User: What surface of the target does this antibody Fv cover? The target is a YdhG-like domain-containing protein from Campylobacterales.

Target sequence: MKRTSFEKDINGEYAELFLSVRDFIKICIGNDVKEKYSENITTLYSKEGGFCYIKVKDDYIHIGWFRGRHIADKYNFLFGKGKTIRGQKIYKLDKIARDTIKYYVNKTLIFLFEYNGLKNLKNN

Starting design: VH: QVQLVQSGAEVKKPGASVKVSCKAFGYTDTDYSIHWVRQAPGQGLEWVGWIAILFGTTRYAQKFQGRVTMTRDTSISTAYMELSRLRSDDTAVYYCARKSGDESHNPLAYWGQGTMVTVSS VL: DIQMTQSPSSVSASVGDRVTIACQASQSIRDRLNWYQQRPGKAPQLLIYKASNLASGVPSRFSGSGSGTDFTLTINSLQPEDFATYYCQQIISLPLTFGGGTKLEIK

A model of the two together, with the target as the first chain:
């Protein structure tokens, strides 16, 4: 049986940080947040769409924001060269980390709401 | 400076439950975790589980999964461990402990005084 | 789970002696090893973290060494207050695990 990234991350050296970051993101997204587990990542999404994936990487939690290219980055913490995905590194869940995560969740929610609204208008 | 104070000793019958409290002093924030460790008489130390205080995130050792519940009340800086369906081999001193800092490699530096739980028929 | 094996299980020594306690992990834990002292009736107290760093207030007669799977706690010039039980602990993965303990008794 192949272990998921989630099973590896919750049993590793950074399990406490990983679980705390995961739970905080879920709190920020709200009541209907769901998770998907794969060999390489743990994905967080809702009815509105995908928010991010999370993974332990080296000595930090890597958050991959699926809409990272499309959201404003006032904190300048996002990195990466992907088509839409941008990364964020979390070394500890301090006030700055919590504020930035909440900001990126909120910006992702706004993007997803607008995106879904445009789809509904086109389908009339 | 940092101090953990636990609730008093408990005597229970098999099948009952026990809830041990751990009150933290000398803190100004809630972004720490409490670990629970037990020690049967004349035996070594055994990790029971852990709770992150800010959001109540928990993780339990497999042996205790389904019988242990860890909670907290941040308004009074108190963590709790409840163990159900007690057996005689649950007789032990139960400790709460906290890491010296918030990094993964920081050691369990602050320990409560321990709570003796005796399970006898 | 990572198993931690301590040896010896007990040692009898005199004040002034040098005592060495070994701890072995079932797989590499790098330097994520802690040592605790437990006096009878008391909670464990941190002695050493990250294999070799003395905790605050710990006398310099205590030292730790090792990396990977093999670790050693050494007490130079044993004092009366050092008669206690000593535990190693890995902190690299959950569940956290402890050695079986080494009881240091006065001869």
């Amino acid at each position: 049986m192949k272990r998921t990234s989630f099973e590896k991350d919750i049993n590793g050296e950074y399990a406490e940080l990983f679980l705390s970051v995961r739970d905080f993101i879920k709190i920020c997204i709200g009541n209907d947040v769901k998770e998907k587990y794969s060999e390489n990542i743990t994905t967080l999404y809702s009815k509105e769409g995908g928010f991010c994936y999370i993974k332990v990487k080296d000595d930090y939690i890597h958050i991959g924001w699926f809409r990272g290219r499309h959201i404003a980055d006032k904190y300048n913490f996002l990195f990466g060269k992907g088509k839409t995905i941008r990364g964020q590194k979390i070394y500890k869940l301090d006030k700055i980390a919590r504020d930035t995560i909440k900001y990126y969740v909120n910006k992702t929610l706004i993007f997803l709401f607008e995106y879904n609204g445009l789809k509904n208008l086109k389908n009339n | 400076q940092v101090q953990l104070v636990q609730s008093g000793a408990e005597v229970k019958k098999p099948g009952a439950s026990v809830k041990v409290s751990c009150k933290a002093f000398g803190y100004t924030d809630t972004d720490y975790s409490i670990h629970w460790v037990r020690q049967a008489p004349g035996q070594g130390l055994e990790w029971v589980g852990w709770i992150a205080i800010l959001f109540g995130t928990t993780r339990y050792a497999q042996k205790f999964q389904g019988r242990v519940t860890m909670t907290r009340d941040t308004s009074i800086s108190t963590a709790y461990m409840e163990l159900s369906r007690l057996r005689s081999d649950d007789t032990a001193v139960y400790y709460c402990a906290r890491k010296s800092g918030d990094e993964s490699h920081n050691p369990l530096a602050y320990w409560g005084q321990g709570t003796m739980v005796t399970v006898s028929s | 789970d990572i198993q931690m094996t301590q040896s010896p299980s007990s040692v009898s020594a005199s004040v002034g002696d040098r005592v060495t306690i070994a701890c072995q992990a079932s797989q590499s834990i790098r330097d994520r090893l802690n040592w605790y002292q437990q006096r009878p009736g008391k909670a464990p107290q941190l002695l050493i973290y990250k294999a070799s760093n003395l905790a605050s207030g710990v006398p310099s007669r205590f030292s730790g060494s090792g990396s990977g799977t093999d670790f050693t706690l050494t007490i130079n010039s044993l004092q009366p207050e050092d008669f206690a039980t000593y535990y190693c602990q890995q902190i690299i993965s959950l569940p956290l695990t402890f050695g079986g303990g080494t009881k240091l008794e006065i001869k």

Model: It covers a mostly helical patch near the target's N-terminus, along with adjoining loops and part of a later helix. Structures and outcomes here are computed, not measured, with each substitution's effect inferred from how a model judges the predicted interface. Numbering is sequential along each chain. Each round is compared with the baseline, the best design so far.

User: What does heavy-chain Ser33→Ala do?

Model: It comes out behind in the prediction and is dropped. Ser33 hydrogen-bonds to target Glu16, and with alanine the model cannot place the binder reliably. The missing hydroxyl is the likely cause.

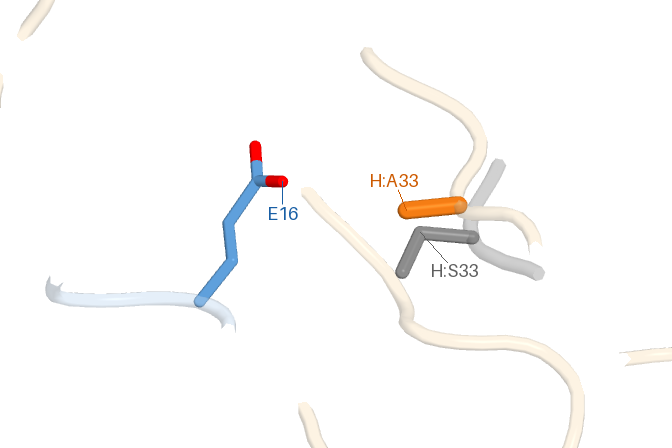
Heavy-chain Ser33→Ala beside target Glu16, with the old side chain gray, the new one orange and the target blue. In every panel, a dashed line is a polar contact in that particular model; the text goes by what most predictions agree on, which may be fewer bonds.

User: And heavy-chain Ser104→Pro?

Model: That is a large predicted gain, and it becomes the baseline. Serine and proline both rest against target Glu13 and Tyr14, so the contacts do not explain the difference. Proline may stiffen CDR-H3 in a shape that suits this target loop.

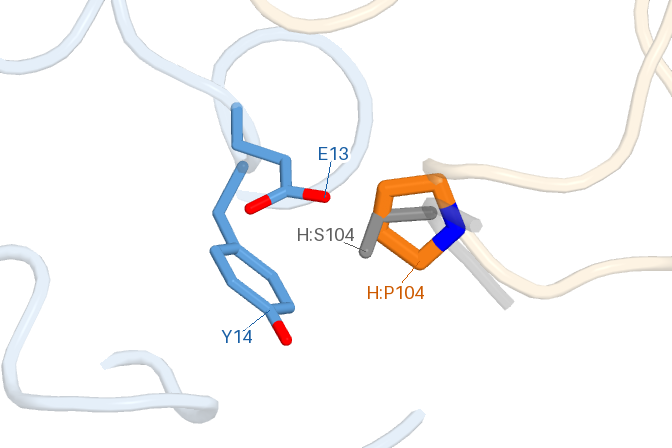
Heavy-chain Ser104→Pro with target Glu13 and Tyr14.

User: How does heavy-chain Leu54→Glu fare?

Model: By the model it is less likely to bind, so leucine stays. Leu54, in CDR-H2, lies against target Arg98, whereas glutamate only grazes it. Opposite charges could pair, but here the substitution seems to give up packing without earning a salt bridge.

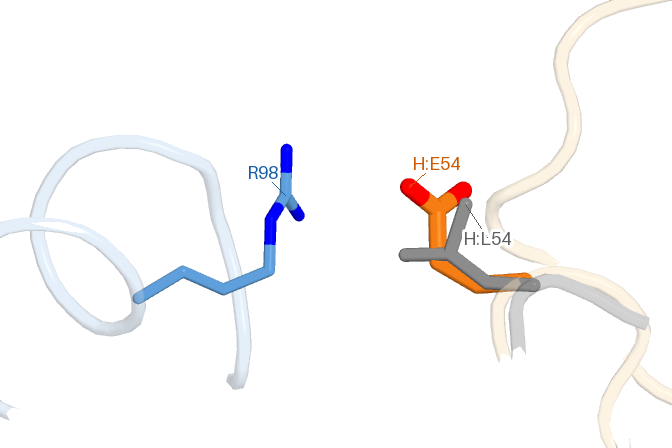
Heavy-chain Leu54→Glu with target Arg98.

User: What about light-chain Ala55→His?

Model: The prediction is essentially unchanged, and the baseline stands. Neither residue at this CDR-L2 position keeps contact with the target, which probably explains the indifference.

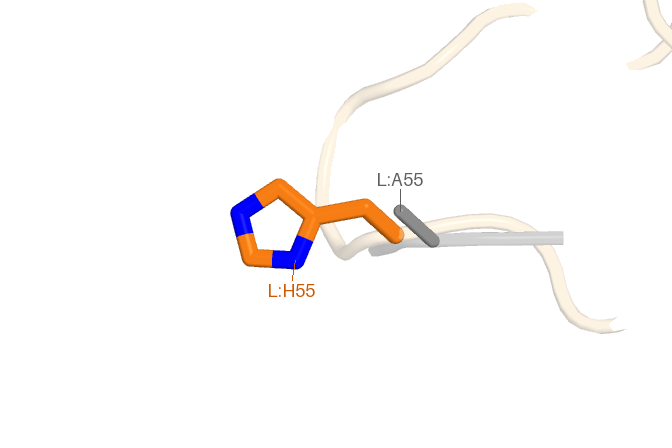
Light-chain Ala55→His, with no target residue near enough to show.

User: And light-chain Leu94→Val?

Model: It comes out about level and is not kept. Leucine, in CDR-L3, touches target Ala15, while valine sits against target Asn11 and shares a backbone hydrogen bond with it. Light-chain Ser93 also gains a hydrogen bond to the Asn11 backbone, and heavy-chain Ser33 replaces heavy-chain His35 as a partner of target Glu16. The contacts appear to shuffle with no net benefit.

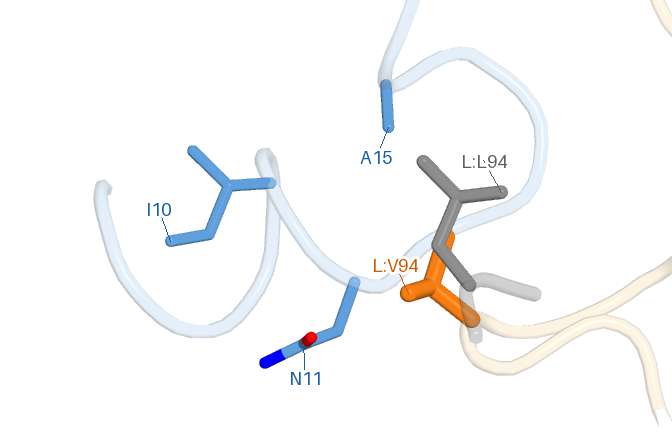
Light-chain Leu94→Val with target Ile10, Asn11 and Ala15.

User: What happens with heavy-chain Pro104→Glu?

Model: It falls far behind in the prediction, so proline remains. Proline nestles against target Glu13 and Tyr14, while the glutamate variant has no dependable modelled arrangement. Glutamate may both loosen the loop and bring negative charge too near target Glu13 and Glu16.

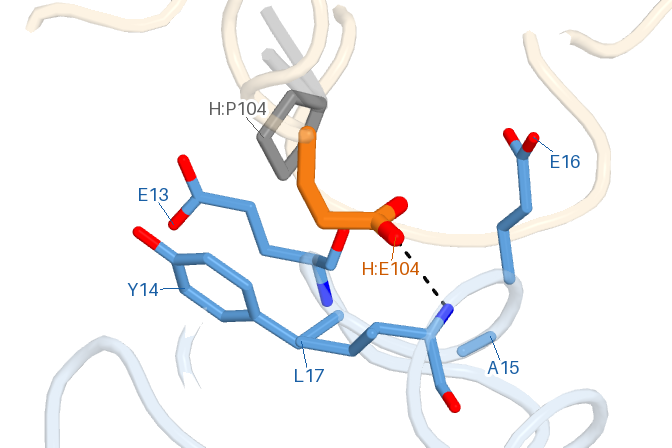
Heavy-chain Pro104→Glu with target Glu13, Tyr14, Ala15, Glu16 and Leu17.

User: And heavy-chain Arg59→Glu?

Model: This round brings a large predicted loss, and arginine is retained. Arg59 hydrogen-bonds to target Asn11 and the backbone of target Ile10, and leans on target Leu19. With glutamate, the binder's placement becomes uncertain. A shorter, acidic side chain cannot donate those hydrogen bonds, which plausibly accounts for the loss.

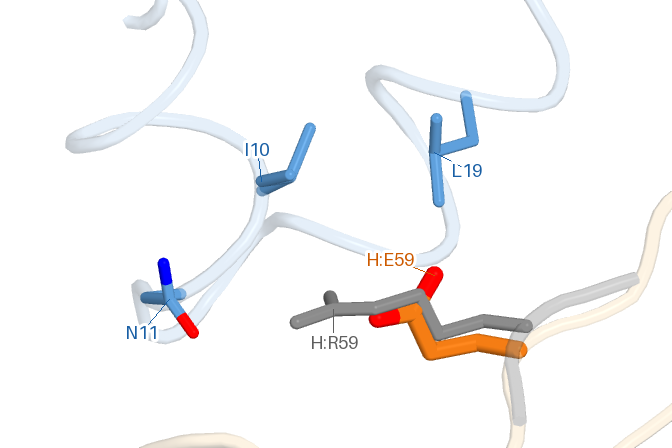
Heavy-chain Arg59→Glu with target Ile10, Asn11 and Leu19.

User: What does heavy-chain Leu54→Asp give?

Model: A predicted loss, leaving the baseline as it is. Leucine's contact with target Arg98 disappears, and aspartate merely brushes target Leu93. As with glutamate on this baseline, nothing seems to replace the lost packing.

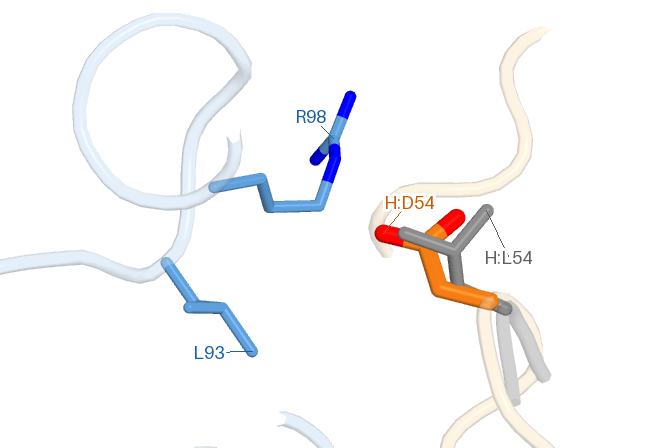
Heavy-chain Leu54→Asp with target Leu93 and Arg98.

User: How about heavy-chain Ala52→Ile?

Model: It comes out ahead in the prediction and is carried forward. Alanine hardly reaches target Ser20, whereas isoleucine presses against target Glu16, perhaps filling spare room between CDR-H2 and the helix.

Other heavy-chain contacts shift too and may contribute. Trp50 gains target Ala15, Phe55 gains target Ser20, and Ser33 takes over from His35 in hydrogen-bonding to target Glu16. Both Leu54 and Phe55 lose touch with target Arg98.

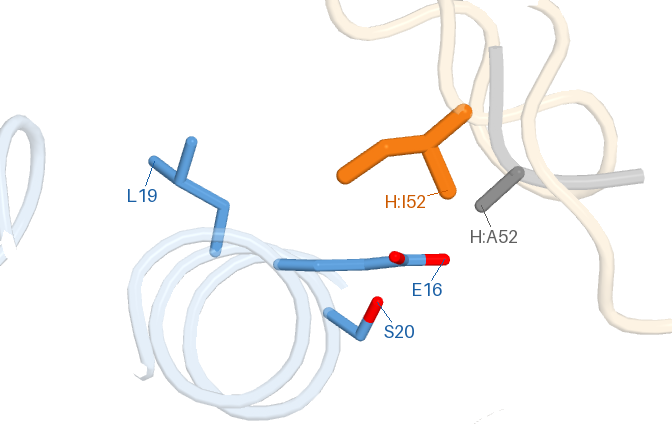
Heavy-chain Ala52→Ile with target Glu16, Leu19 and Ser20.

User: What does light-chain Ala55→His do on this baseline?

Model: The model again finds little difference, so alanine stays. Neither side chain holds on to the target. Heavy-chain Asp102 loses its packing against target Lys92, at no evident cost.

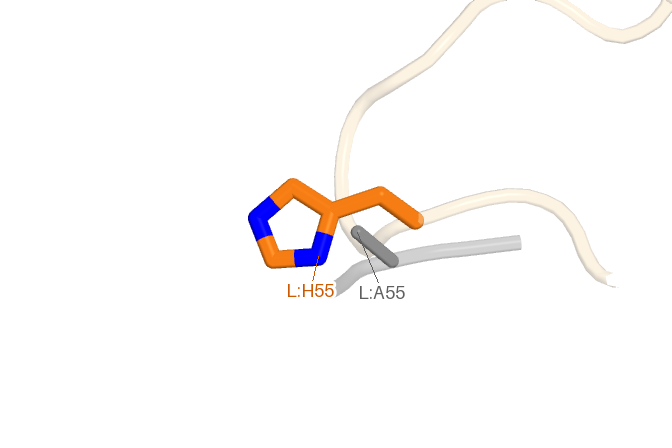
Light-chain Ala55→His, with the target too distant to be drawn.

User: And heavy-chain Phe55→Gln?

Model: That variant is far less likely to bind, by the model, and is set aside. The phenylalanine ring sits among target Ser20, Asp23, Phe24, Ile27 and Leu93, and glutamine yields no trustworthy complex. A polar amide is probably a poor match for the hydrophobic side chains there.

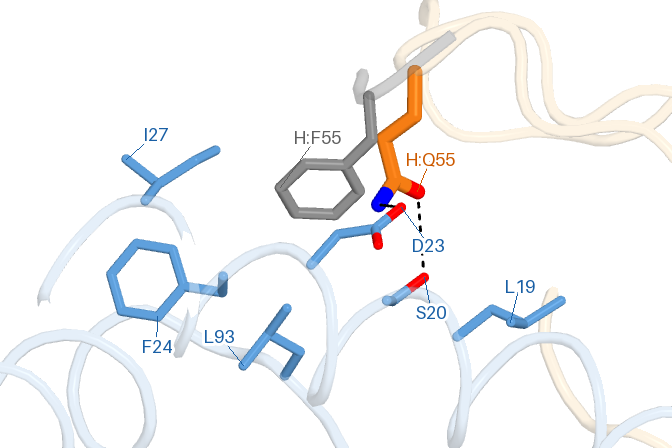
Heavy-chain Phe55→Gln with target Leu19, Ser20, Asp23, Phe24, Ile27 and Leu93.

User: What comes of heavy-chain Asp102→Ile?

Model: It is a predicted gain and joins the baseline. Aspartate, in CDR-H3, lies against target Lys92 and forms a salt bridge with it. Isoleucine keeps only the packing, and may suit the hydrocarbon stretch of the lysine.

Elsewhere in the heavy chain, Lys99 gains a salt bridge and Ser33 a backbone hydrogen bond, both to target Glu16. Ile52 reaches target Leu19, while Pro104 loses target Glu13. The benefit could lie partly in this wider adjustment.

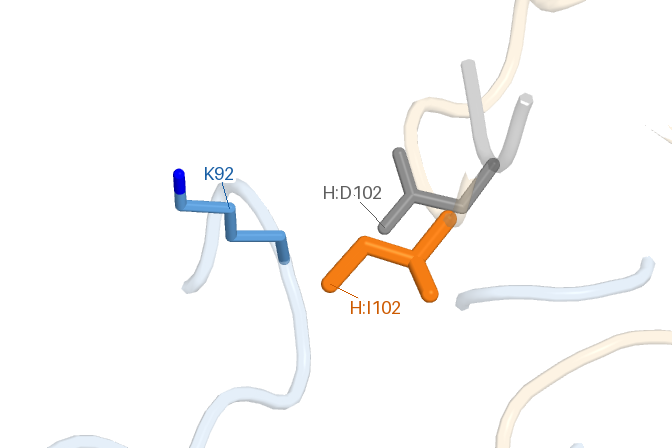
Heavy-chain Asp102→Ile with target Lys92.

User: And light-chain Ser93→Arg?

Model: It roughly ties with the baseline in the prediction and is not adopted. Serine skims target Asn11 and Gly12, and arginine skims only Asn11. The added length and charge apparently find no partner.

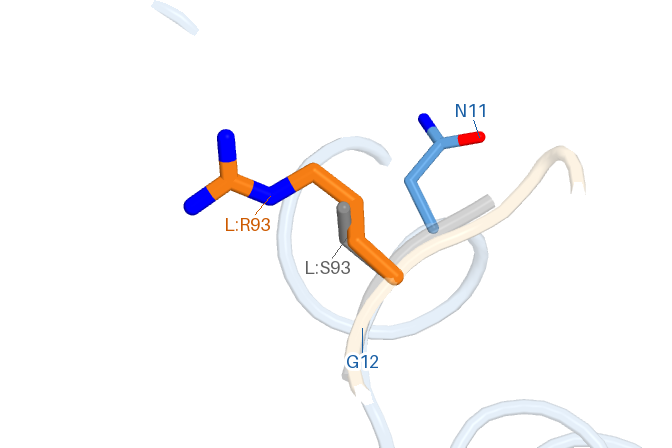
Light-chain Ser93→Arg with target Asn11 and Gly12.

User: What does heavy-chain Leu54→Glu do on this baseline?

Model: This time it comes out ahead in the prediction and is kept. Leucine now has no lasting target contact, while glutamate forms a salt bridge with target Arg98, although heavy-chain Ser33 loses its backbone hydrogen bond to target Glu16. Earlier, the same substitution cost a contact and made no bridge. The intervening substitutions seem to have removed that cost and allowed the charges to pair.

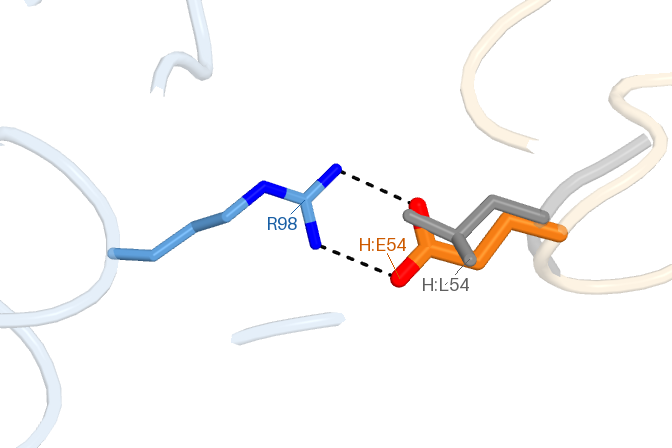
Heavy-chain Leu54→Glu alongside target Arg98.

User: Which design is best overall?

Model: The one with heavy-chain Ala52→Ile/Leu54→Glu/Asp102→Ile/Ser104→Pro and the starting light chain. It is far ahead of the start in the prediction, with a confidently modelled interface.

Final design: VH: QVQLVQSGAEVKKPGASVKVSCKAFGYTDTDYSIHWVRQAPGQGLEWVGWIIIEFGTTRYAQKFQGRVTMTRDTSISTAYMELSRLRSDDTAVYYCARKSGIEPHNPLAYWGQGTMVTVSS VL: DIQMTQSPSSVSASVGDRVTIACQASQSIRDRLNWYQQRPGKAPQLLIYKASNLASGVPSRFSGSGSGTDFTLTINSLQPEDFATYYCQQIISLPLTFGGGTKLEIK

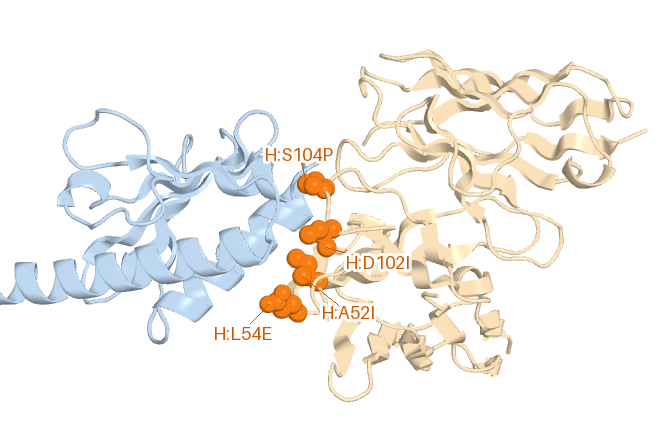
The whole final complex, with the target pale blue, the binder pale orange and the side chains that differ from the start as orange spheres.

User: So what does this target want from a binder?

Model: The predictions favor a hydrophobic center surrounded by well-placed polar partners. On the heavy chain, that means aromatic Phe55 against target Phe24, Ile27 and Leu93, branched Ile52 against target Glu16 and Leu19, rigid Pro104 beside target Tyr14 and Leu17, and nonpolar Ile102 along target Lys92. They also favor heavy-chain hydrogen-bond donors: Ser33 for target Glu16, and Arg59 for target Ile10 and Asn11. Heavy-chain Glu54 helps only in the setting where it pairs with target Arg98.

Other modelled contacts are untested by substitution. Heavy-chain Trp50 and Thr57 line the helix, heavy-chain Lys99 and Glu103 pair with target Glu16 and Lys92 respectively, and light-chain Arg30, Arg32 and Ile92 hold target Glu13.

The substitutions tried at light-chain positions 55, 93 and 94 make little difference. On the heavy chain, the predictions argue against alanine at 33, glutamine at 55, glutamate at 59 or 104, and an acid at 54 that lacks a salt bridge.